Interface mutations in a minibinder designed against a Paenibacillus PqqD family chaperone

Target, a lasso peptide biosynthesis chaperone of the PqqD family: MMANGTLTMGHIIAQTKGNLVSNMDNDKVLMSINSGKYYNLGGIGGKIWELIETPVSVEEIVAALTVEYEVGTAECSSQVLAFLHNLLQEQLIEANVGAGIHSK

Starting minibinder, 92 residues: NLPNIIMNFYRRSYRALRILAILKRKGEGHDGPGLYVIDLSEEEEEEEEEEIEEEEEEEEEEEEEIEEKVRPALRELVKQYYELLLEALRSQ

Predicted complex (target, then binder):
């Protein structure tokens, strides 16, 4: 069994292909070509979406958000993981173990 | 044909973006990052749109605010969709 359904702080997050993206005021909105669904990520979700325009770890996402919003790391990590889980279920992102990127 | 495909995408996207903007406003005050999802089937789309339009007719200033948010986002989505279709046609 591969545990790809459970995100961890070390996972590398990247956007999947086939998603159209636009700003609606301060919200990021998406349209998935494959599913035909539309998504409103909101403001904070939109910032997360921008951070993963290039592959980055969950840890890096949390670090960037805690700096900007001055929130506790544990609370931020919990909310980020839940949000990314939702994106993963919708196939809007992919999550990979960083074996090829991880250096000492 | 391409003009019909684009017009259908325009109409569907307009409806979806209006619904998303209205739902986001109603959901203001929620903690942390959220995700609002719209899956437009013909039946579900009609029911949700009718309920929201009734509320919007009561507050015209809010309707103008929604339109100002939706118009630029719609334009950008339609542009990206059009470019995607053109690229697909060139690949033939």
């Amino acid at each position: 069994m591969m545990a790809n359904g459970t995100l961890t702080m070390g996972h590398i997050i990247a956007q999947t292909k086939g998603n159209l993206v636009s700003n609606m005021d301060n919200d990021k909105v998406l349209m998935s070509i494959n599913s035909g669904k539309y998504y409103n990520l909101g403001g904070i979700g939109g910032k997360i979406w921008e951070l993963i325009e290039t592959p980055v770890s969950v840890e890096e996402i949390v670090a960037a958000l805690t700096v900007e919003y001055e929130v506790g790391t544990a609370e931020c990590s919990s909310q980020v993981l839940a949000f990314l889980h939702n994106l993963l279920q919708e196939q809007l992102i992919e999550a990979n173990v960083g074996a090829g990127i991880h250096s000492k | 044909n391409l003009p019909n495909i684009i017009m259908n995408f325009y109409r569907r996207s307009y409806r979806a973006l209006r619904i998303l903007a209205i739902l986001k406003r109603k959901g203001e005050g929620h903690d942390g990052p959220g995700l609002y999802v719209i899956d437009l089937s013909e039946e579900e789309e009609e029911e949700e749109e009718e309920e929201i339009e009734e509320e919007e007719e009561e507050e015209e200033e809010e309707e103008e605010e929604i339109e100002e948010k939706v118009r630029p986002a719609l334009r950008e989505l339609v542009k990206q969709y059009y470019e995607l279709l053109l690229e697909a046609l060139r690949s033939q």

The site spanned the target's strands and neighbouring helices. Binder helix 1 lay against target M24, V29 and Y38, helix 3 covered target L20, V21 and S22, and a short strand made backbone hydrogen bonds with target Y38 and N40. The loop before that strand reached the target's helices around I44 and F83. Below, residues belong to the binder unless marked as the target's.

All structures and binding outcomes here came from computation rather than experiment. Each variant was made from the best design so far, the incumbent.

F9->L/I38->Q/Y81->W, compared with the starting design, was predicted to reduce affinity. L9 lost the phenylalanine's contacts with target L20 and M31, and W81 lost target I33. The binder shifted, with the backbone of residue 38 pairing with target N40 instead of Y38, which suggested a less favourable strand alignment.

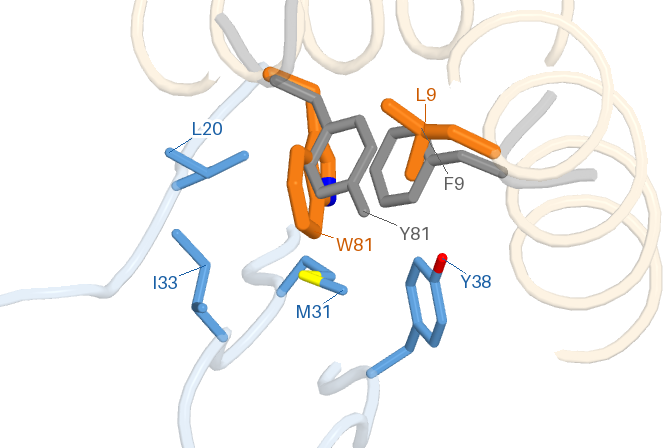
Y81->W and F9->L near target L20, M31, I33 and Y38, with old side chains gray, new ones orange and target residues blue. Here and below, any dashes link polar atoms that lie close in one sampled model; the text follows the consensus of the predictions, so the two can differ.

Judged against the incumbent, the modelled hold of Y36->S/A73->Q/Q80->I was far looser. No reliable binding arrangement emerged. Isoleucine could not reproduce the hydrogen bond from Q80 to the backbone of target V21, and glutamine may have crowded the space A73 occupied beside target M24.

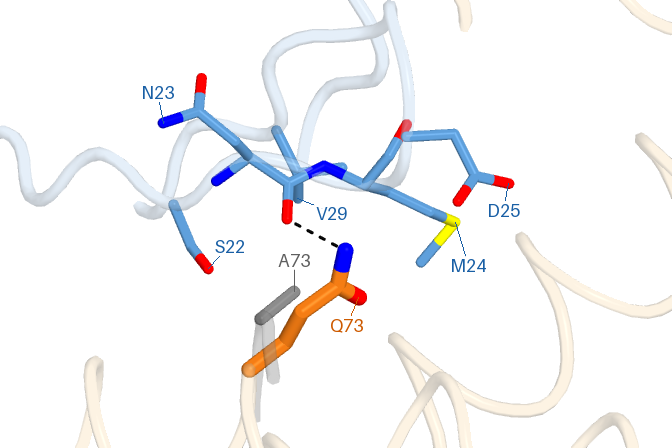
A73->Q near target S22, N23 and M24.

The computed outcome for I38->R/A73->V/E76->R was a large loss, with no dependable structure to explain it. Possibly arginine disturbed the strand where I38 paired with target Y38, or the helix 3 mutations spoiled the fit against target S22 and M24.

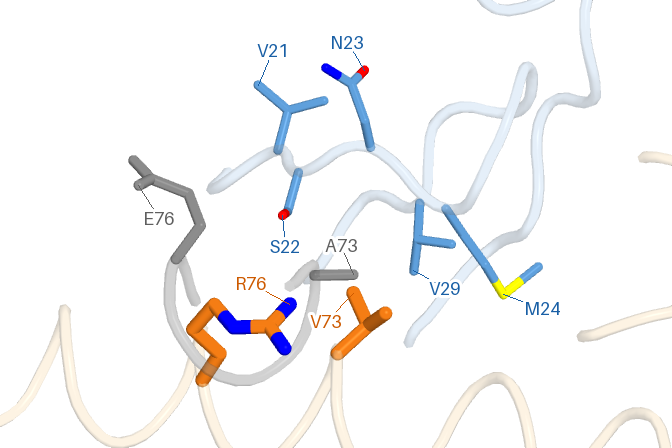
A73->V and E76->R near target V21, S22 and M24.

For A16->V/P33->I/L77->P, the prediction was much weaker binding. V16 still met target Y38, but residue 33 lost target I48, and residue 77 exchanged target L20 for M31. Proline lacks the backbone NH that a helix needs, so distortion of helix 3 was a plausible cause, consistent with neighbouring E76 losing target S22.

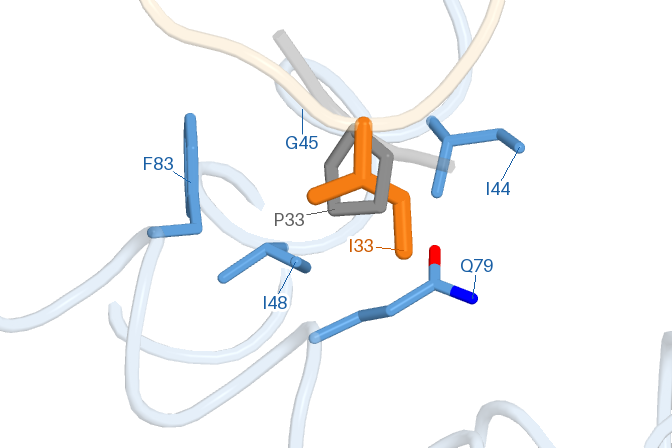
P33->I near target I44, I48, Q79 and F83.

P33->K/A73->G/L77->R was predicted to reduce affinity sharply, and the binder's placement became uncertain. P33 had nestled against target I44, I48 and F83, and L77 against target L20 and V21. Charges probably suited neither nonpolar patch, while glycine may have loosened helix 3.

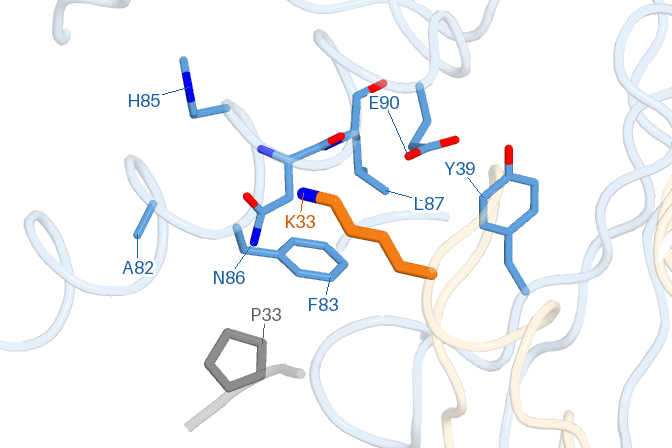
P33->K, laid onto the incumbent's pose, near target Y39, F83, N86 and L87.

The expected hold of S13->I/L20->G/L84->M was far looser than the incumbent's. Its contacts could not be assigned, but it lacked both the serine hydroxyl that had bonded to target Y38 and the leucine side chain that had covered target Y38, Y39 and N40. Either removal could have unseated helix 1.

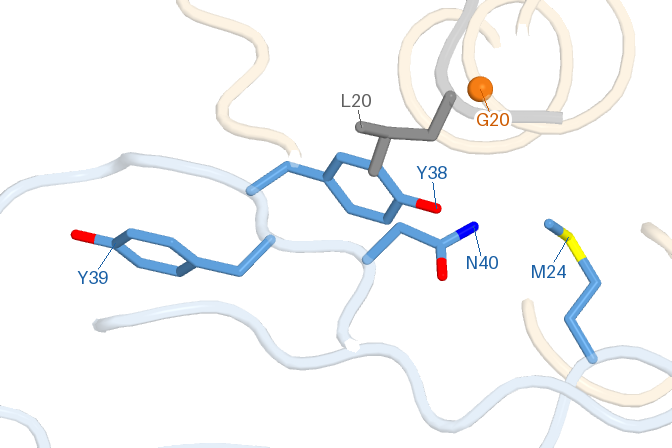
Binder L20->G near target M24, Y38, Y39 and N40.

The computed binding outcome for D31->Y/P33->L/Y36->L was a gain, and this variant became the incumbent. L33 kept the proline's contacts with target I44, I48, Q79 and F83 and also reached target V80. Y31 only grazed target Q79, where aspartate had made no lasting contact, and L36 preserved the backbone bond and packing with target N40. Better filling of the hydrophobic pocket by L33 seemed the likeliest reason, although it was not tested alone.

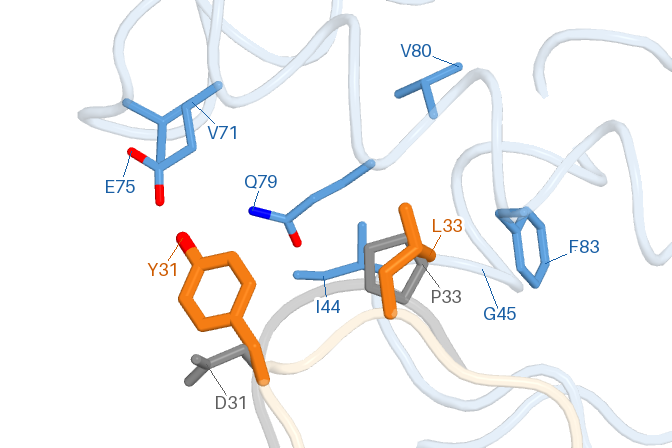
P33->L and D31->Y near target I44, Q79, V80 and F83.

For R12->Y/A16->V/V37->F, the prediction was weaker binding than the new incumbent's. Residues 12 and 16 stayed on target Y38, while F37 kept target Y39 and exchanged target K37 for E90. Binder L20 lost target Y38 and Y39, and L33 lost target I48, suggesting that added bulk displaced other well-seated side chains.

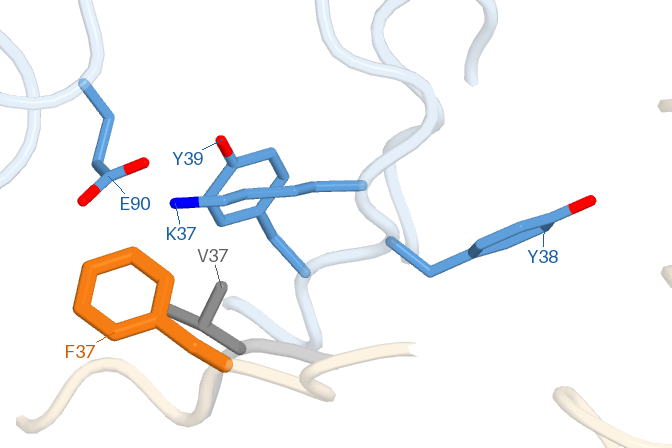
V37->F near target K37, Y39 and E90.

Y31->N/L36->F/K69->I was predicted to leave affinity about unchanged and was not carried forward. Residue 31 brushed target I44 instead of Q79, F36 kept the backbone bond to target N40 without the packing, and I69 added target M24 to the lysine's contact with target D25. The effects may have been small or may have cancelled.

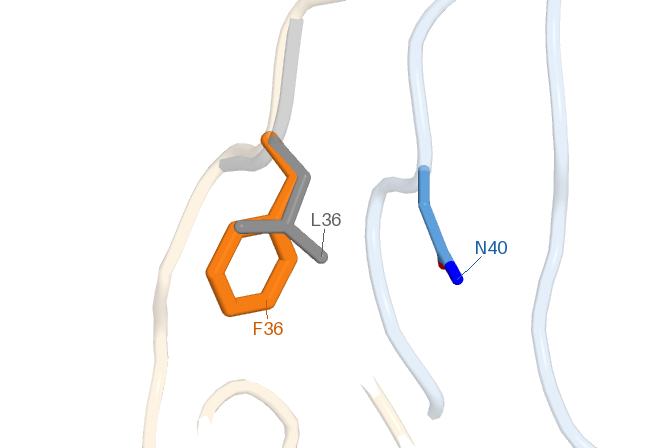
L36->F beside target N40.

Judged against the incumbent, the modelled hold of A16->I/L20->W/L36->M was much looser. The complex was too uncertain to inspect. A16 and binder L20 had both rested on target Y38, so enlarging them together may have crowded helix 1 off that ring. Any effect of M36 at target N40 could not be separated.

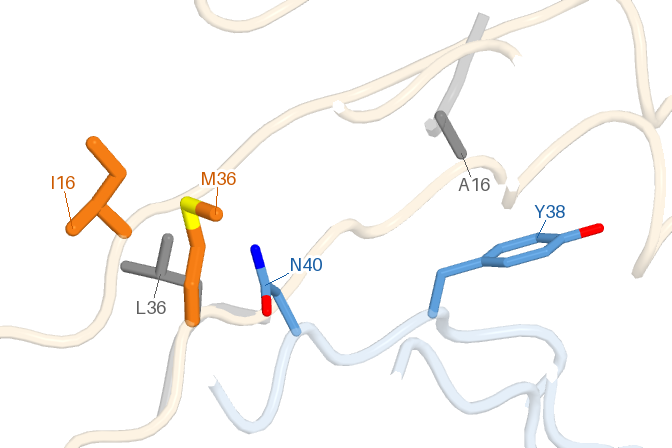
L36->M and A16->I near target Y38 and N40.

The predicted outcome for A21->Q/L77->Q/Y81->F was a heavy loss, without a trustworthy binding mode. A21 had touched target M24, and L77 and Y81 had shared target L20. Placing polar amides against these nonpolar side chains was probably costly, though the missing tyrosine hydroxyl could also have mattered.

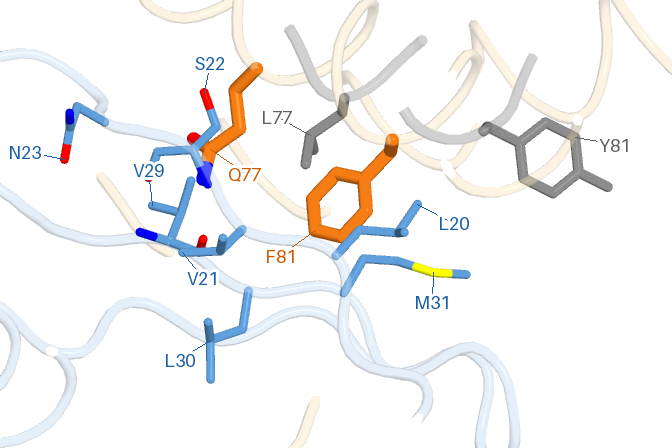
Y81->F and L77->Q, laid onto the incumbent's pose, near target L20, V21, S22 and M31.

For A16->E/L33->E/I38->T, the calculation indicated greatly reduced binding and gave no settled placement. Glutamate would be expensive to bury either in the pocket that L33 had filled or in alanine's place against target Y38. The role of T38 in the paired strand remained unclear.

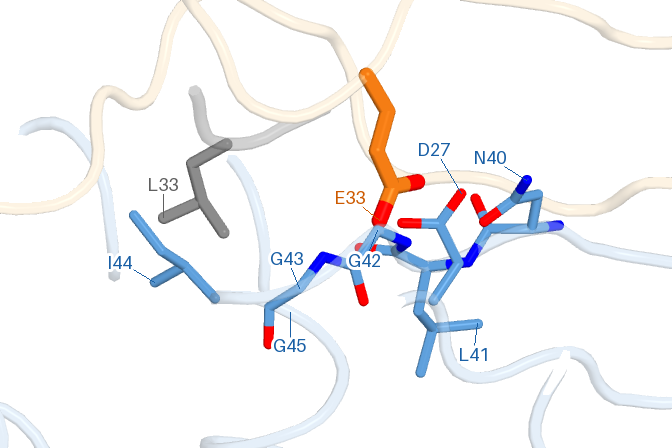
L33->E, laid onto the incumbent's pose, near target N40, L41 and I44.

L33->N/D39->W/L77->W, compared with the incumbent, was predicted to lower affinity substantially. The new contacts were indeterminate. Asparagine probably matched the nonpolar pocket poorly, and tryptophan may have been too large where L77 met target L20, V21 and S22, or where D39 met target K37.

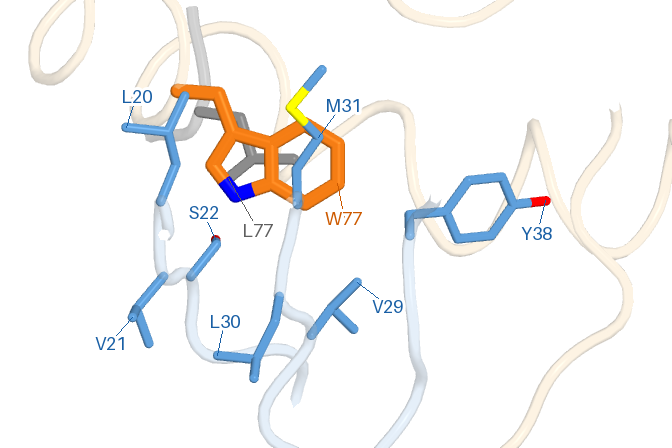
L77->W near target L20, V21, S22 and M31.

The modelled hold of S13->T/A21->E/K69->I was firmer, and all three mutations passed into the incumbent. T13 retained the hydrogen bond and packing with target Y38 while adding a methyl group. Residue 69 moved from target D25 to M24, a suitable nonpolar partner for isoleucine. However, E21 only skimmed target M24, which alanine had packed against, and A73 lost its backbone bond to target S22. The contacts did not clearly explain the gain, and K69->I had already appeared in a neutral variant.

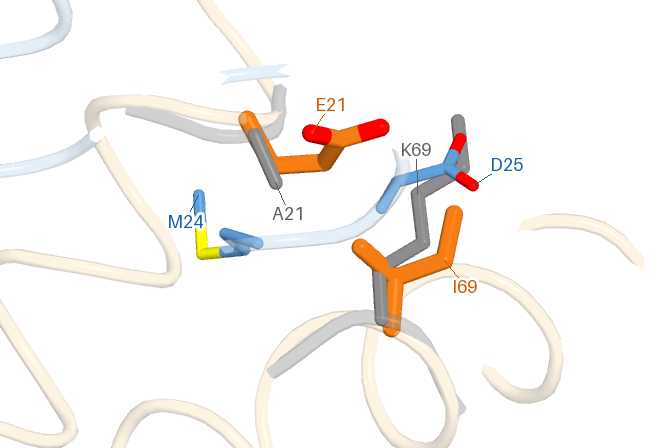
K69->I and A21->E near target M24 and D25.

The computed outcome for V37->D/I69->R/L84->D, relative to this incumbent, was a loss. Salt bridges formed from D37 to target K37 and from R69 to target D25, but these positions gave up packing on target Y39 and M24. D37 also sat near the like charge of target E90, D84 largely withdrew from target I33, and L36 lost its backbone bond to target N40. The ion pairs apparently did not repay the lost packing and strand pairing.

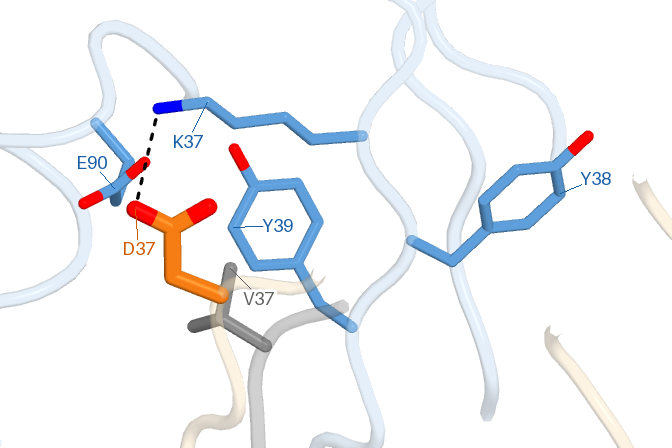
V37->D near target K37, Y39 and E90.

For F9->L/G32->H/A73->T, the prediction was reduced binding. Residue 9 remained on target M31, residue 32 still grazed target Q79, and T73 added a hydrogen bond to the backbone of target N23. Elsewhere Y81 gained target M31, but L17, V37 and L84 lost target V29, K37 and I33, respectively. The larger residue at 73 may have disturbed the wider fit.

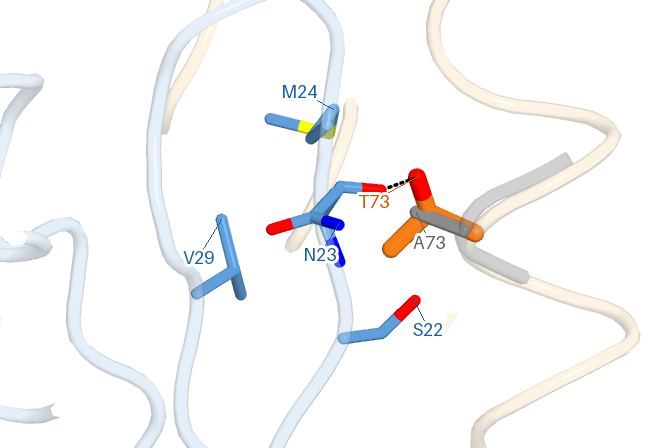
A73->T near target S22, N23 and M24.

G32->H/I69->W/Q80->W was predicted to reduce affinity greatly. H32 made no persistent contact, W69 lay on target D25 instead of M24, and W80 kept target L20 but lost the bond to the backbone of target V21. These changes apparently outweighed new packing of Y31 on target I44 and a hydrogen bond from E76 to target S22.

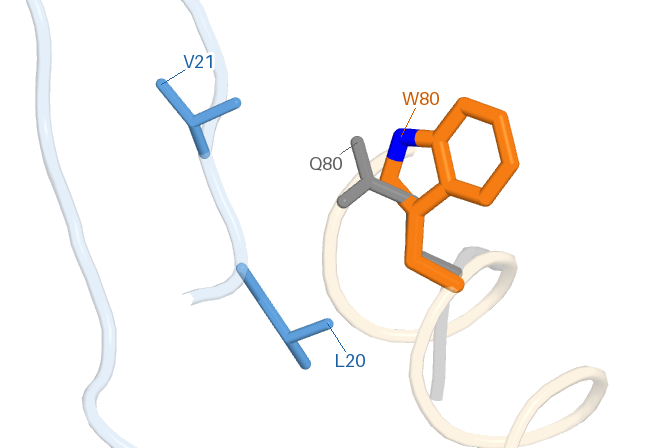
Q80->W near target L20 and V21.

Judged against the incumbent, the expected hold of K24->Y/L36->F/Y81->M was far looser, and no convincing complex was obtained. L36->F had been tolerated in an earlier combination. Suspicion therefore fell on removing the K24 salt bridge to target D27, or the Y81 ring that had covered target L20 and I33.

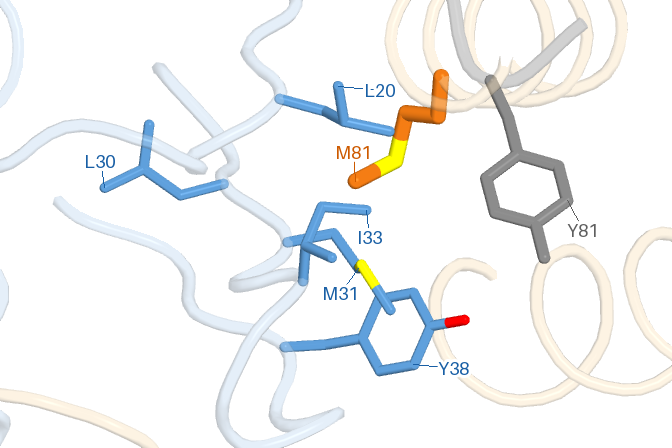
Y81->M, laid onto the incumbent's pose, near target L20, M31 and I33.

The predicted binding outcome for T13->L/L20->F/Q80->L was a loss. Each position kept its packing partners, but the leucines could not form the hydrogen bonds to target Y38 and V21, a plausible cause. R12, K24 and I69 also lost packing, although L35 gained target F83 and E76 bonded to target S22.

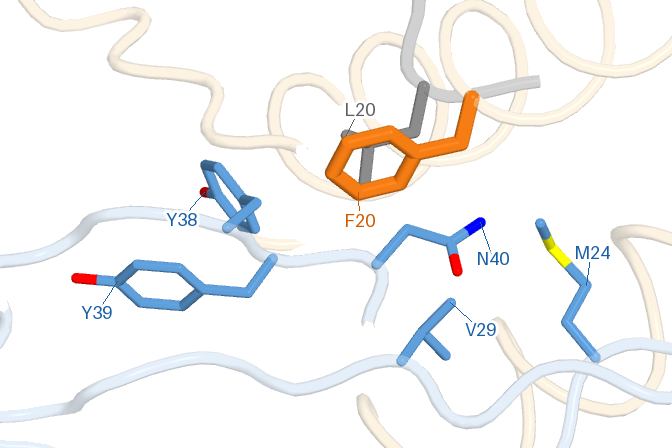
Binder L20->F near target Y38, Y39 and N40.

The best design overall carried S13->T/A21->E/D31->Y/P33->L/Y36->L/K69->I. It was predicted to bind far better than the starting design, with a confidently modelled interface.

Final sequence: NLPNIIMNFYRRTYRALRILEILKRKGEGHYGLGLLVIDLSEEEEEEEEEEIEEEEEEEEEEEEEIEEIVRPALRELVKQYYELLLEALRSQ

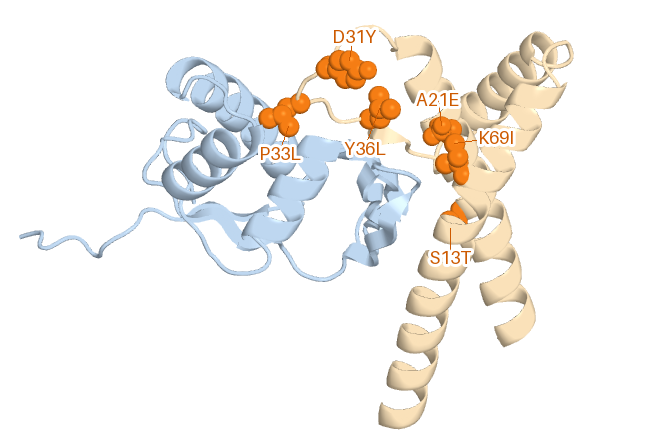
The final complex, with the target pale blue, the binder pale orange and side chains that differ from the start as orange spheres.

Because mutations always came in groups, preferences at single positions remained inferences. The predictions favoured leucine at 33 in the pocket around target I44, V80 and F83, followed by nonpolar L35, L36, V37 and I38, with the strand's backbone paired to target Y38 and N40. On helix 1 they favoured a small hydroxyl residue at 13, alanine at 16 and leucine at 20 around target Y38, with F9 on target M31 and K24 opposite target D27. On helix 3 they favoured I69 and a small A73 beside target M24, hydrophobic L77, Y81 and L84 over target L20 and I33, and glutamine at 80 to bond with the target backbone.

The predictions weighed against polar or charged residues at 33, 37, 77 and 84, extra bulk at 16, 20, 37 and 73, proline or glycine in the contacting helices, and removal of the hydrogen bonds at 13 and 80. New salt bridges or hydrogen bonds brought no net predicted benefit when existing packing was lost alongside them.